# Antibody variants against a bacterial acylphosphatase

Target, bacterial acylphosphatase: MRSVKLKIYGKVQGVYFRVHTQENARQLSLNGYVKNCPDGTVEALAEGDDKNVEAFIEWCRKGPIEASVLRVDIHESTVKNYSGFAILRD

Starting antibody Fv, with heavy chain (HC) and light chain (LC) each numbered sequentially: VH: QVQLVQSGAEVKKPGASVKVSCKASGYTSTNSYINWVRQAPGQGLEWMGWIDVDDGETNYAQKVQGRVTMTADTSTSTAYMDLRSLRSDDTAVYYCARILEDPEYGTFIGMAVWGQGTTVTVSS VL: DIVMTQTPLSLSVTPGQPASISCKSSQSLVYFFGRTYLYWYLQKPGQPPQLLIYEASNRFSGVPDRFSGSGSGTDFTLKISRVEAEDVGIYYCMQDLKSPHTFGQGTKVEIK

Modelled complex:
Amino acid sequence: MRSVKLKIYGKVQGVYFRVHTQENARQLSLNGYVKNCPDGTVEALAEGDDKNVEAFIEWCRKGPIEASVLRVDIHESTVKNYSGFAILRD
Amino acid sequence: QVQLVQSGAEVKKPGASVKVSCKASGYTSTNSYINWVRQAPGQGLEWMGWIDVDDGETNYAQKVQGRVTMTADTSTSTAYMDLRSLRSDDTAVYYCARILEDPEYGTFIGMAVWGQGTTVTVSS
Amino acid sequence: DIVMTQTPLSLSVTPGQPASISCKSSQSLVYFFGRTYLYWYLQKPGQPPQLLIYEASNRFSGVPDRFSGSGSGTDFTLKISRVEAEDVGIYYCMQDLKSPHTFGQGTKVEIK
């Protein structure tokens, strides 16, 4: 059981990033959230099985085909027991 | 059930602007994306862009980049498409369409709800 | 831009007979988890488009089972097992993998 918070840099807004992230997280049985940040980045938190958290991190390094992901900052987090995986909008 | 009701037909001169509205009524869905698609007389469908109506995130087709602005007013459940510097080849029916998602994974089902269309005629 | 090419551009069909429409994309429409970003729409005369098929082969809710989609990668097919009068209109394939999202030229289906 692992929880990570990611900050995703690049051309990552306006490319359906959040929708595809939610889809992939749900397919990997991960809970947490994804949101657009005012600084143009995307923030995601994913918690679940260690192997699936690693797969989720690899998804975020690539993103949807229109995205240009330049960097992903990864921070280990305490498990907060989120229910499902949601897109957060303000 | 969601319905999209668009504003009425417009006649414009070259160089003017047009703003088409698209009001959602009925039950809201979990997907916030409105796409705009146009169709010139006797022609096929051309995608113009989408807006996430909850936070204003947009993606515009390159062909209309710089001339289009898509906005939304969440208090009225209304999306808008503003097209500036009109040319005669902007004459078309303009549709708004809402994407639905499957409830399990959030996978896009597609543009399942369409407005009735707004005819915009640009003539000298 | 991903170019979507439909054949034929026009079909005239006797009621009750099958119809088949081909759509070819200039790039693969498959991405992560094997998802296919291919849709079929029908525009009946005087109406806005309506969704028929998503992810190449899934029928949208309420679409009759005489409609089926198939294909993968770059080659896709929409089949109507028995054409009915209400199936008249213009059929479009569409992709939303890349901006700009693009439609095929359309295939007009008519009744003989």

All structures and binding outcomes here are computed predictions, not assay measurements.

## Aromatic contacts and the CDR-H2 loop

Would HC F108D with LC Y31D hurt how this binder sticks to the target?

Result: Yes, it is predicted to hurt badly. In the starting design, HC F108 in CDR-H3 lies against target Y16 and V19. LC Y31 in CDR-L1 rests on target P64 and I65 and hydrogen-bonds to the G63 backbone. The variant has no reliable pose. Small, charged aspartates probably suit these nonpolar surfaces poorly, though either change could be responsible.

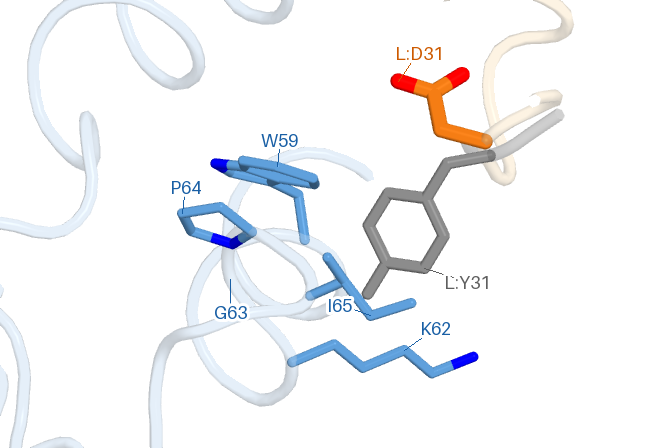
LC Y31D laid onto the earlier pose near target G63, P64 and I65, with the old side chain gray, the new one orange and target residues blue. Only one of the repeated predictions is pictured each time, with dashes for its possible hydrogen bonds; only those that persist from model to model count as bonds in the text.

What is the verdict on HC Y33K with HC D54P?

Result: Very unfavourable, with much weaker predicted binding. HC Y33 in CDR-H1 normally covers target Y16 and V19, and HC D54 in CDR-H2 touches target R89. The model cannot place this variant with confidence. Lysine removes a ring and proline restricts a loop, but their effects cannot be separated.

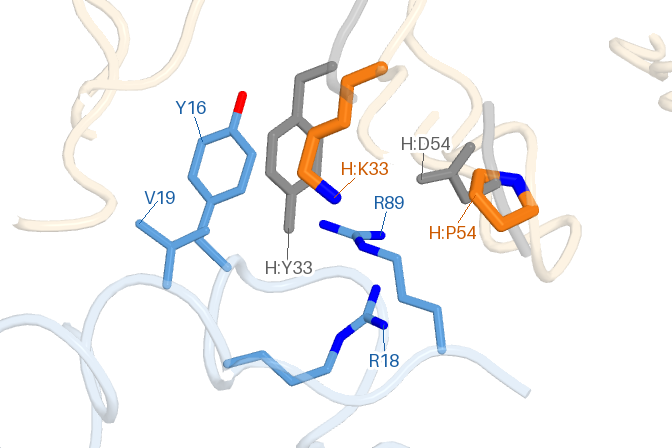
HC Y33K and HC D54P with target Y16, R18, V19 and R89.

If the binder carried HC D52G, would its binding get stronger?

Result: No, it is expected to weaken sharply. HC D52 forms salt bridges with both target R18 and R89, and with glycine no dependable pose emerges. A carboxylate serving both arginines appears to anchor CDR-H2.

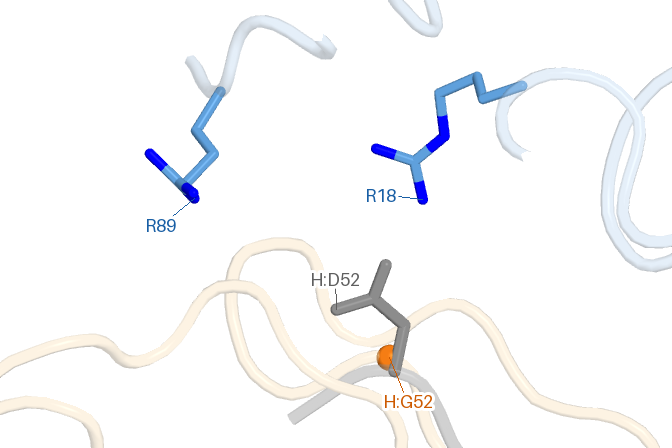
HC D52G with target R18 and R89.

Does HC D55E favour binding or disfavour it?

Result: It strongly disfavours it in the prediction. HC D55 pairs with target R18. Glutamate keeps the charge, yet the variant's position on the target is uncertain. The contacts do not explain this, although the extra length may fit the loop badly.

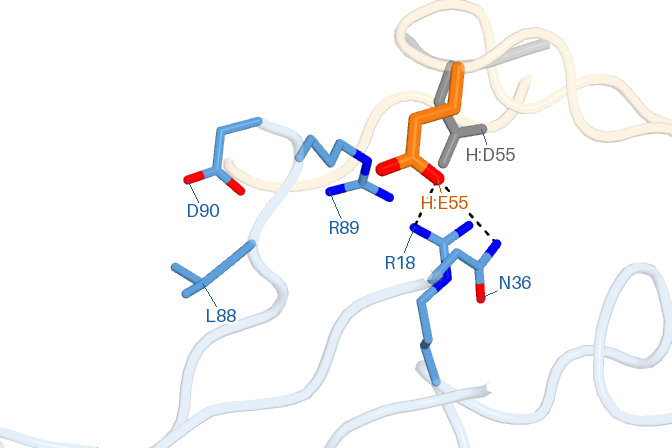
HC D55E near target R18, N36 and R89.

Is binding diminished in the variant with HC Y33R and LC L97V?

Result: Yes, computed binding is greatly diminished. The changes remove the ring over target Y16 and V19 and shorten a CDR-L3 side chain that meets target I65. No convincing pose is found, and neither change is isolated. The starting design remains the best design so far.

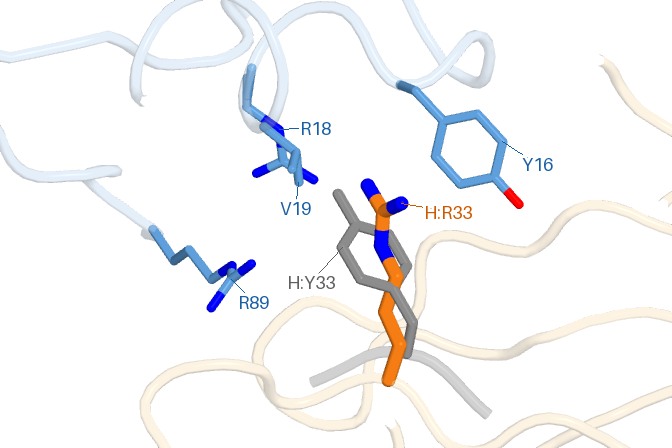
HC Y33R with target Y16, R18, V19 and R89.

## The light-chain loops and the area around target Y16

Would HC E101D with LC F33L hurt binding?

Result: No, the model suggests no real effect. LC L33 meets target N24, Q27 and L28, as phenylalanine did. HC E101 only grazes target V19 and Q22, whereas aspartate makes a backbone hydrogen bond with R26. Elsewhere, HC Y105 leaves target R26 and Q27, and HC W50 loses its hydrogen bond to target Y16. Gains and losses may cancel, and neither change is kept.

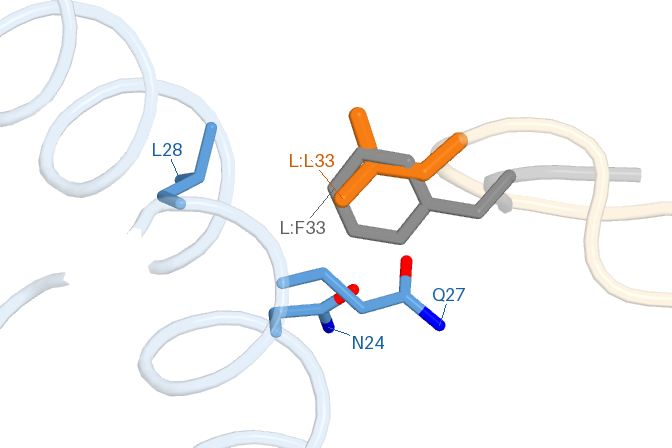
LC F33L with target N24, Q27 and L28.

What is the verdict on HC W50D?

Result: Very favourable, with a large predicted gain. Tryptophan in CDR-H2 touches target G14 and Y16 and hydrogen-bonds to Y16. Aspartate gives up G14 but keeps both interactions with Y16. HC N59 shifts from the target's G14 backbone to Y16, and HC D55 gains a salt bridge with target R89, although HC E57 loses its bond to target N36. The smaller, acidic side chain may let the loop settle better beside the target's arginines. This becomes the best design so far.

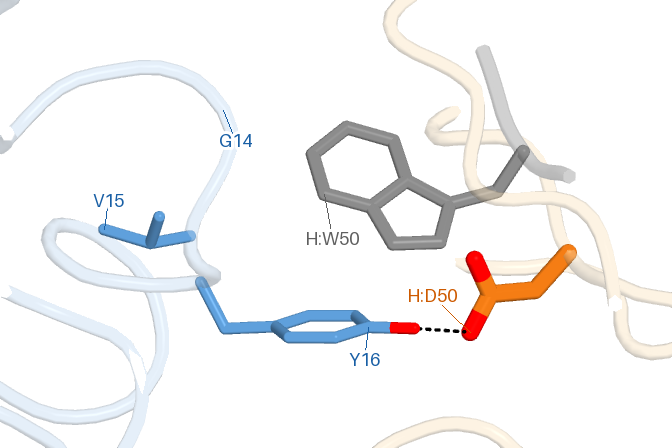
HC W50D with target G14, V15 and Y16.

If that design carried LC Y31F, would its binding get stronger?

Result: No, modelled binding weakens greatly instead. Phenylalanine still rests on target P64 and I65, but the hydrogen bond to the G63 backbone and the contact with K62 disappear. Only a hydroxyl is removed, so that group seems important for holding the ring in place.

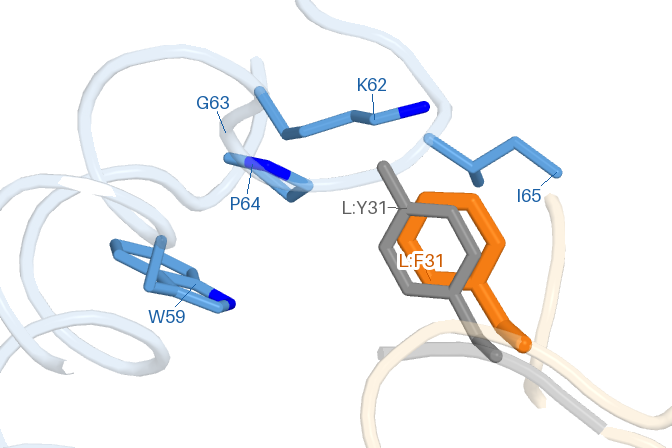
LC Y31F with target K62, G63, P64 and I65.

Does LC R35P favour binding or disfavour it?

Result: The prediction disfavours it heavily. Arginine in CDR-L1 forms a salt bridge with E23 on a target helix, while proline merely touches that residue. LC Y31 also loses target K62, and LC F33 loses target N24. Both the missing charge and a distorted loop are plausible causes.

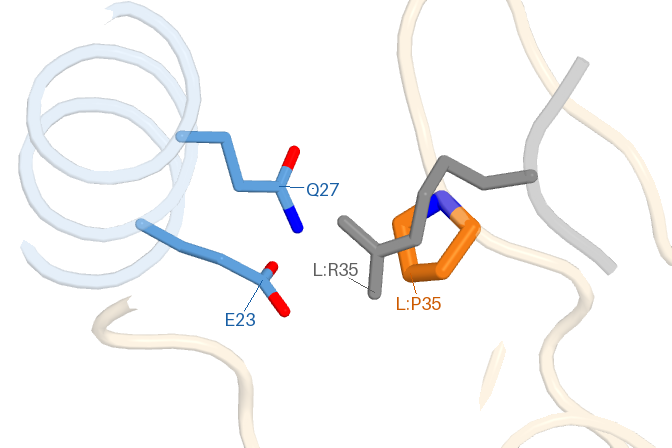
LC R35P with target E23 and Q27.

Is binding diminished in the variant with LC F33L and LC S99L?

Result: No, it is predicted to be enhanced. At LC 33, contact moves from target N24 to L28, and LC F32 picks up N24. In CDR-L3, LC L99 keeps serine's backbone hydrogen bond to target E66 and adds packing against Y16 and E66. The extra nonpolar surface may help, but neither leucine is tested alone. Both join HC D50 in the best design so far.

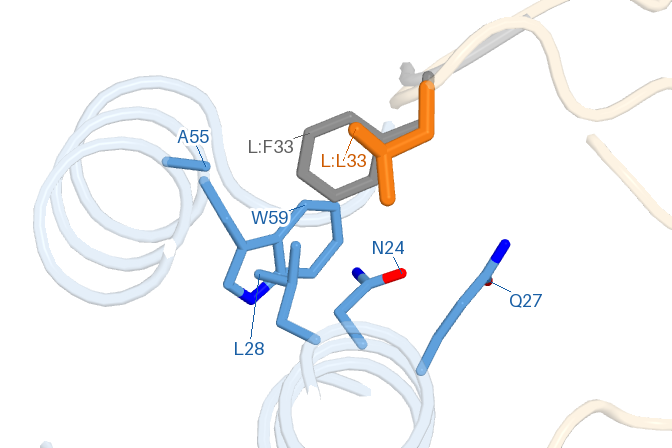
LC F33L near target N24, Q27 and L28.

## Along the target's helices

Would HC S32P with HC Y105R hurt binding?

Result: No, predicted binding actually improves. In CDR-H1, serine's hydrogen bond to target R89 gives way to proline packing against V19. HC 105 skims target Q27 both before and after. HC T30 now hydrogen-bonds to and lies against target R26, and LC L33 reaches target Q27. A reseated CDR-H1 could explain the gain, though the changes share the credit. Both enter the best design so far.

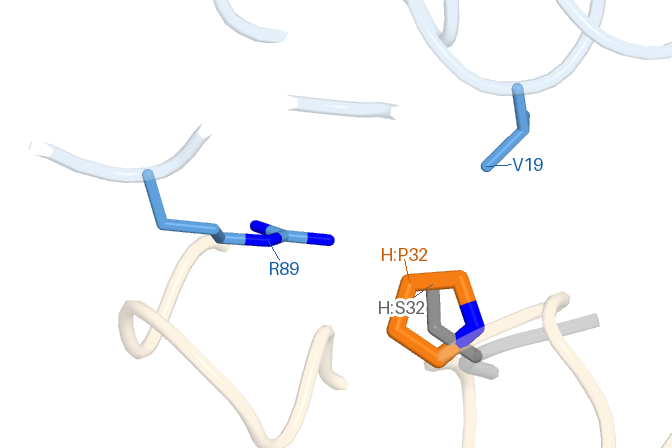
HC S32P with target V19 and R89.

What is the verdict on HC D50W with LC L33F?

Result: Very unfavourable, with far weaker computed binding. These reversions replace the aspartate bonded to target Y16 and the leucine against target Q27 and L28. No trustworthy pose results, although the starting design accommodates both rings. The loss fits the earlier benefit of HC W50D, but the LC change may contribute.

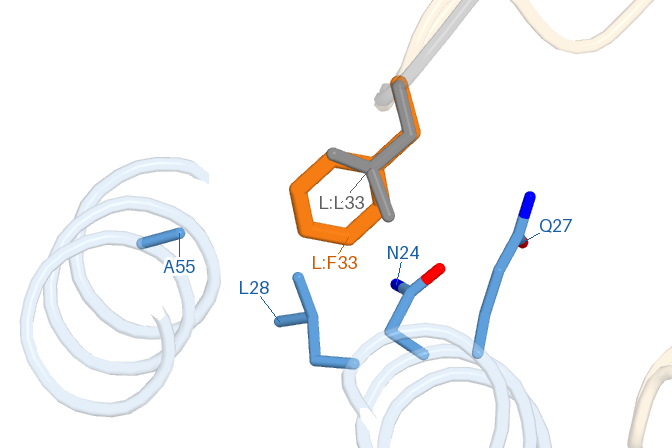
LC L33F laid onto the earlier pose near target N24, Q27 and L28.

If the binder carried HC F108A and LC F32L, would its binding get stronger?

Result: No, it is expected to weaken. HC A108 keeps the backbone hydrogen bond to target E23 but loses the ring's packing on V19 and E23. LC L32 stays on target W59 and trades N24 for K62, while LC Y31 loses both W59 and K62. Either smaller side chain may cover the target less well.

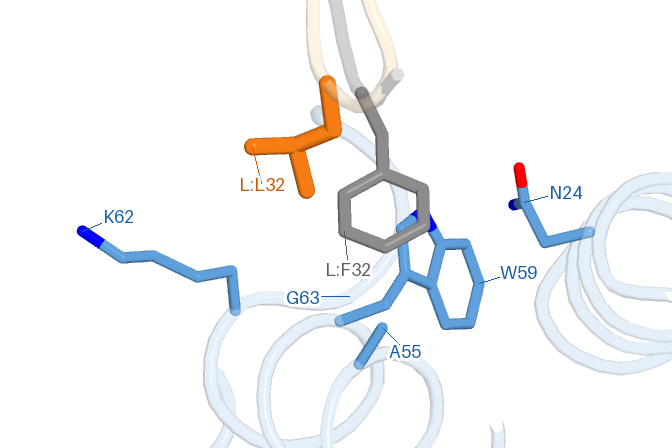
LC F32L near target N24, W59 and K62.

Does HC Y33V favour binding or disfavour it?

Result: The model strongly disfavours it. Tyrosine spans target Y16 and V19, whereas valine makes no lasting contact with the target. This single change suggests that being nonpolar is not enough here and that the ring's reach matters.

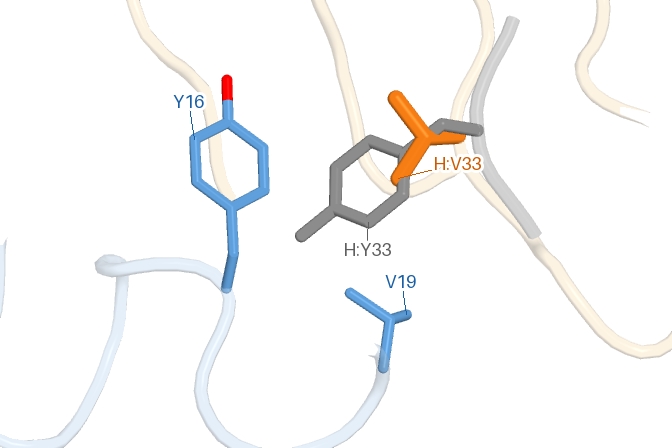
HC Y33V with target Y16 and V19.

Is binding diminished in the variant with HC F108R and LC Y37T?

Result: Yes, predicted binding is diminished. HC R108 keeps the contacts with target E23 and adds a salt bridge, but leaves V19. LC Y37 only brushes target H20, and threonine has no steady contact. LC Y31 shifts from target W59 and K62 to H20 and N24. The new charge pair apparently cannot offset the combined losses.

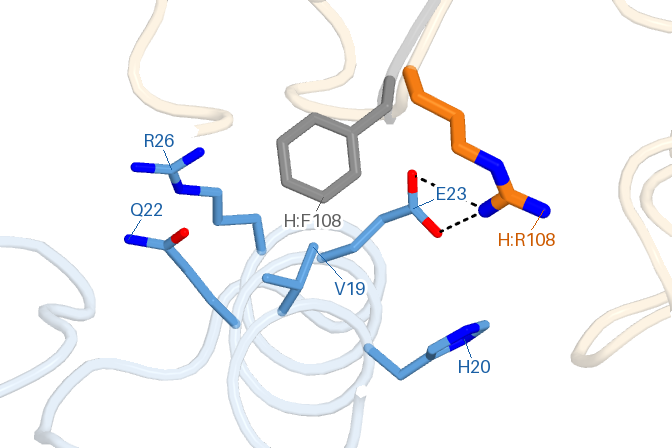
HC F108R near target V19 and E23.

Would HC T30S hurt binding?

Result: No, there is likely no real effect on modelled binding. Serine keeps the hydrogen bond to target R26 but loses the packing against it, suggesting that threonine's methyl group adds little. The best design so far keeps threonine.

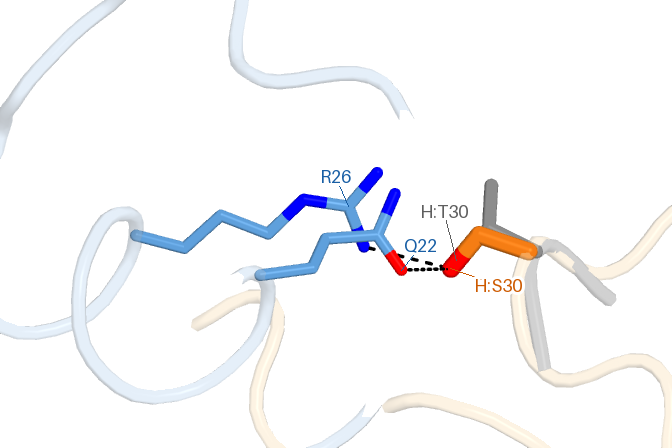
HC T30S with target Q22 and R26.

What is the verdict on HC T30Y with HC Y33I?

Result: Very unfavourable, with a large predicted loss. HC Y30 lies against target R26 without threonine's hydrogen bond. HC I33 still touches target Y16 and V19, though perhaps less snugly than a flat ring. Either change could account for the drop.

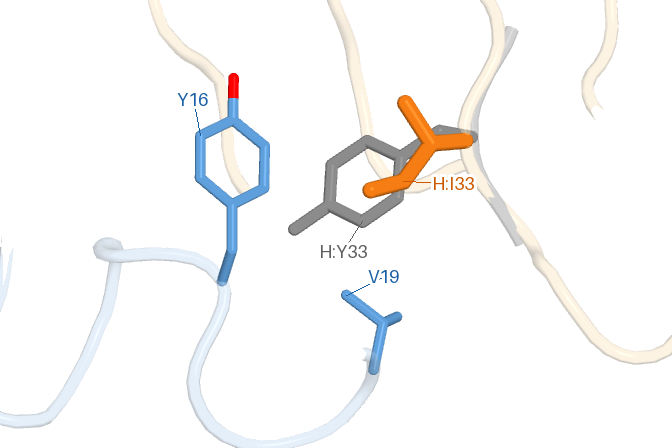
HC Y33I with target Y16 and V19.

## What the target wants from a binder

The best design overall carries HC S32P, W50D and Y105R with LC F33L and S99L. It has a confidently modelled interface and is predicted to bind far better than the starting design.

Final sequence: VH: QVQLVQSGAEVKKPGASVKVSCKASGYTSTNPYINWVRQAPGQGLEWMGDIDVDDGETNYAQKVQGRVTMTADTSTSTAYMDLRSLRSDDTAVYYCARILEDPERGTFIGMAVWGQGTTVTVSS VL: DIVMTQTPLSLSVTPGQPASISCKSSQSLVYFLGRTYLYWYLQKPGQPPQLLIYEASNRFSGVPDRFSGSGSGTDFTLKISRVEAEDVGIYYCMQDLKLPHTFGQGTKVEIK

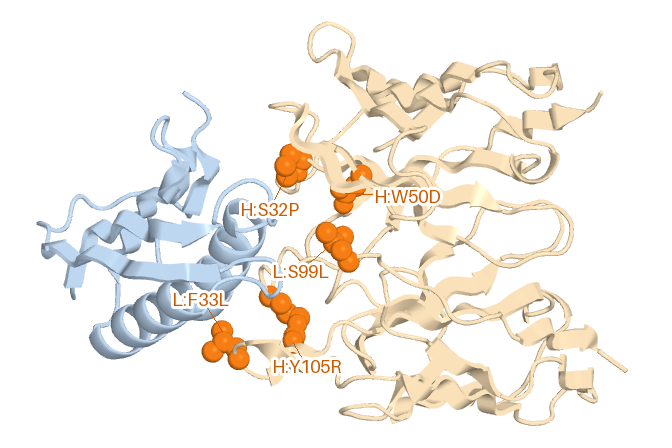
The whole final complex, with the target pale blue, the binder pale orange and side chains that differ from the start as orange spheres.

Over target Y16 and V19, the predictions favour tyrosine at HC 33, with phenylalanine at HC 108 beside V19. Every variant that replaces either ring fares worse, though only HC Y33V is tested alone. At HC 50, aspartate is preferred to tryptophan for bonding to target Y16.

Target R18 and R89 call for an acidic CDR-H2, especially aspartates at HC 52 and 55. The target's G63–I65 loop favours LC Y31 with its hydroxyl, and target E23 favours the positive charge of LC R35. A small hydroxyl side chain at HC 30 suffices for target R26. Leucines at LC 33 and 99 are favoured as a pair, as are HC P32 and R105.

The predictions argue against shrinking or charging the central aromatic residues, removing the HC 52 carboxylate or putting proline at LC 35. Even conservative changes such as HC D55E and LC Y31F are computed to be costly.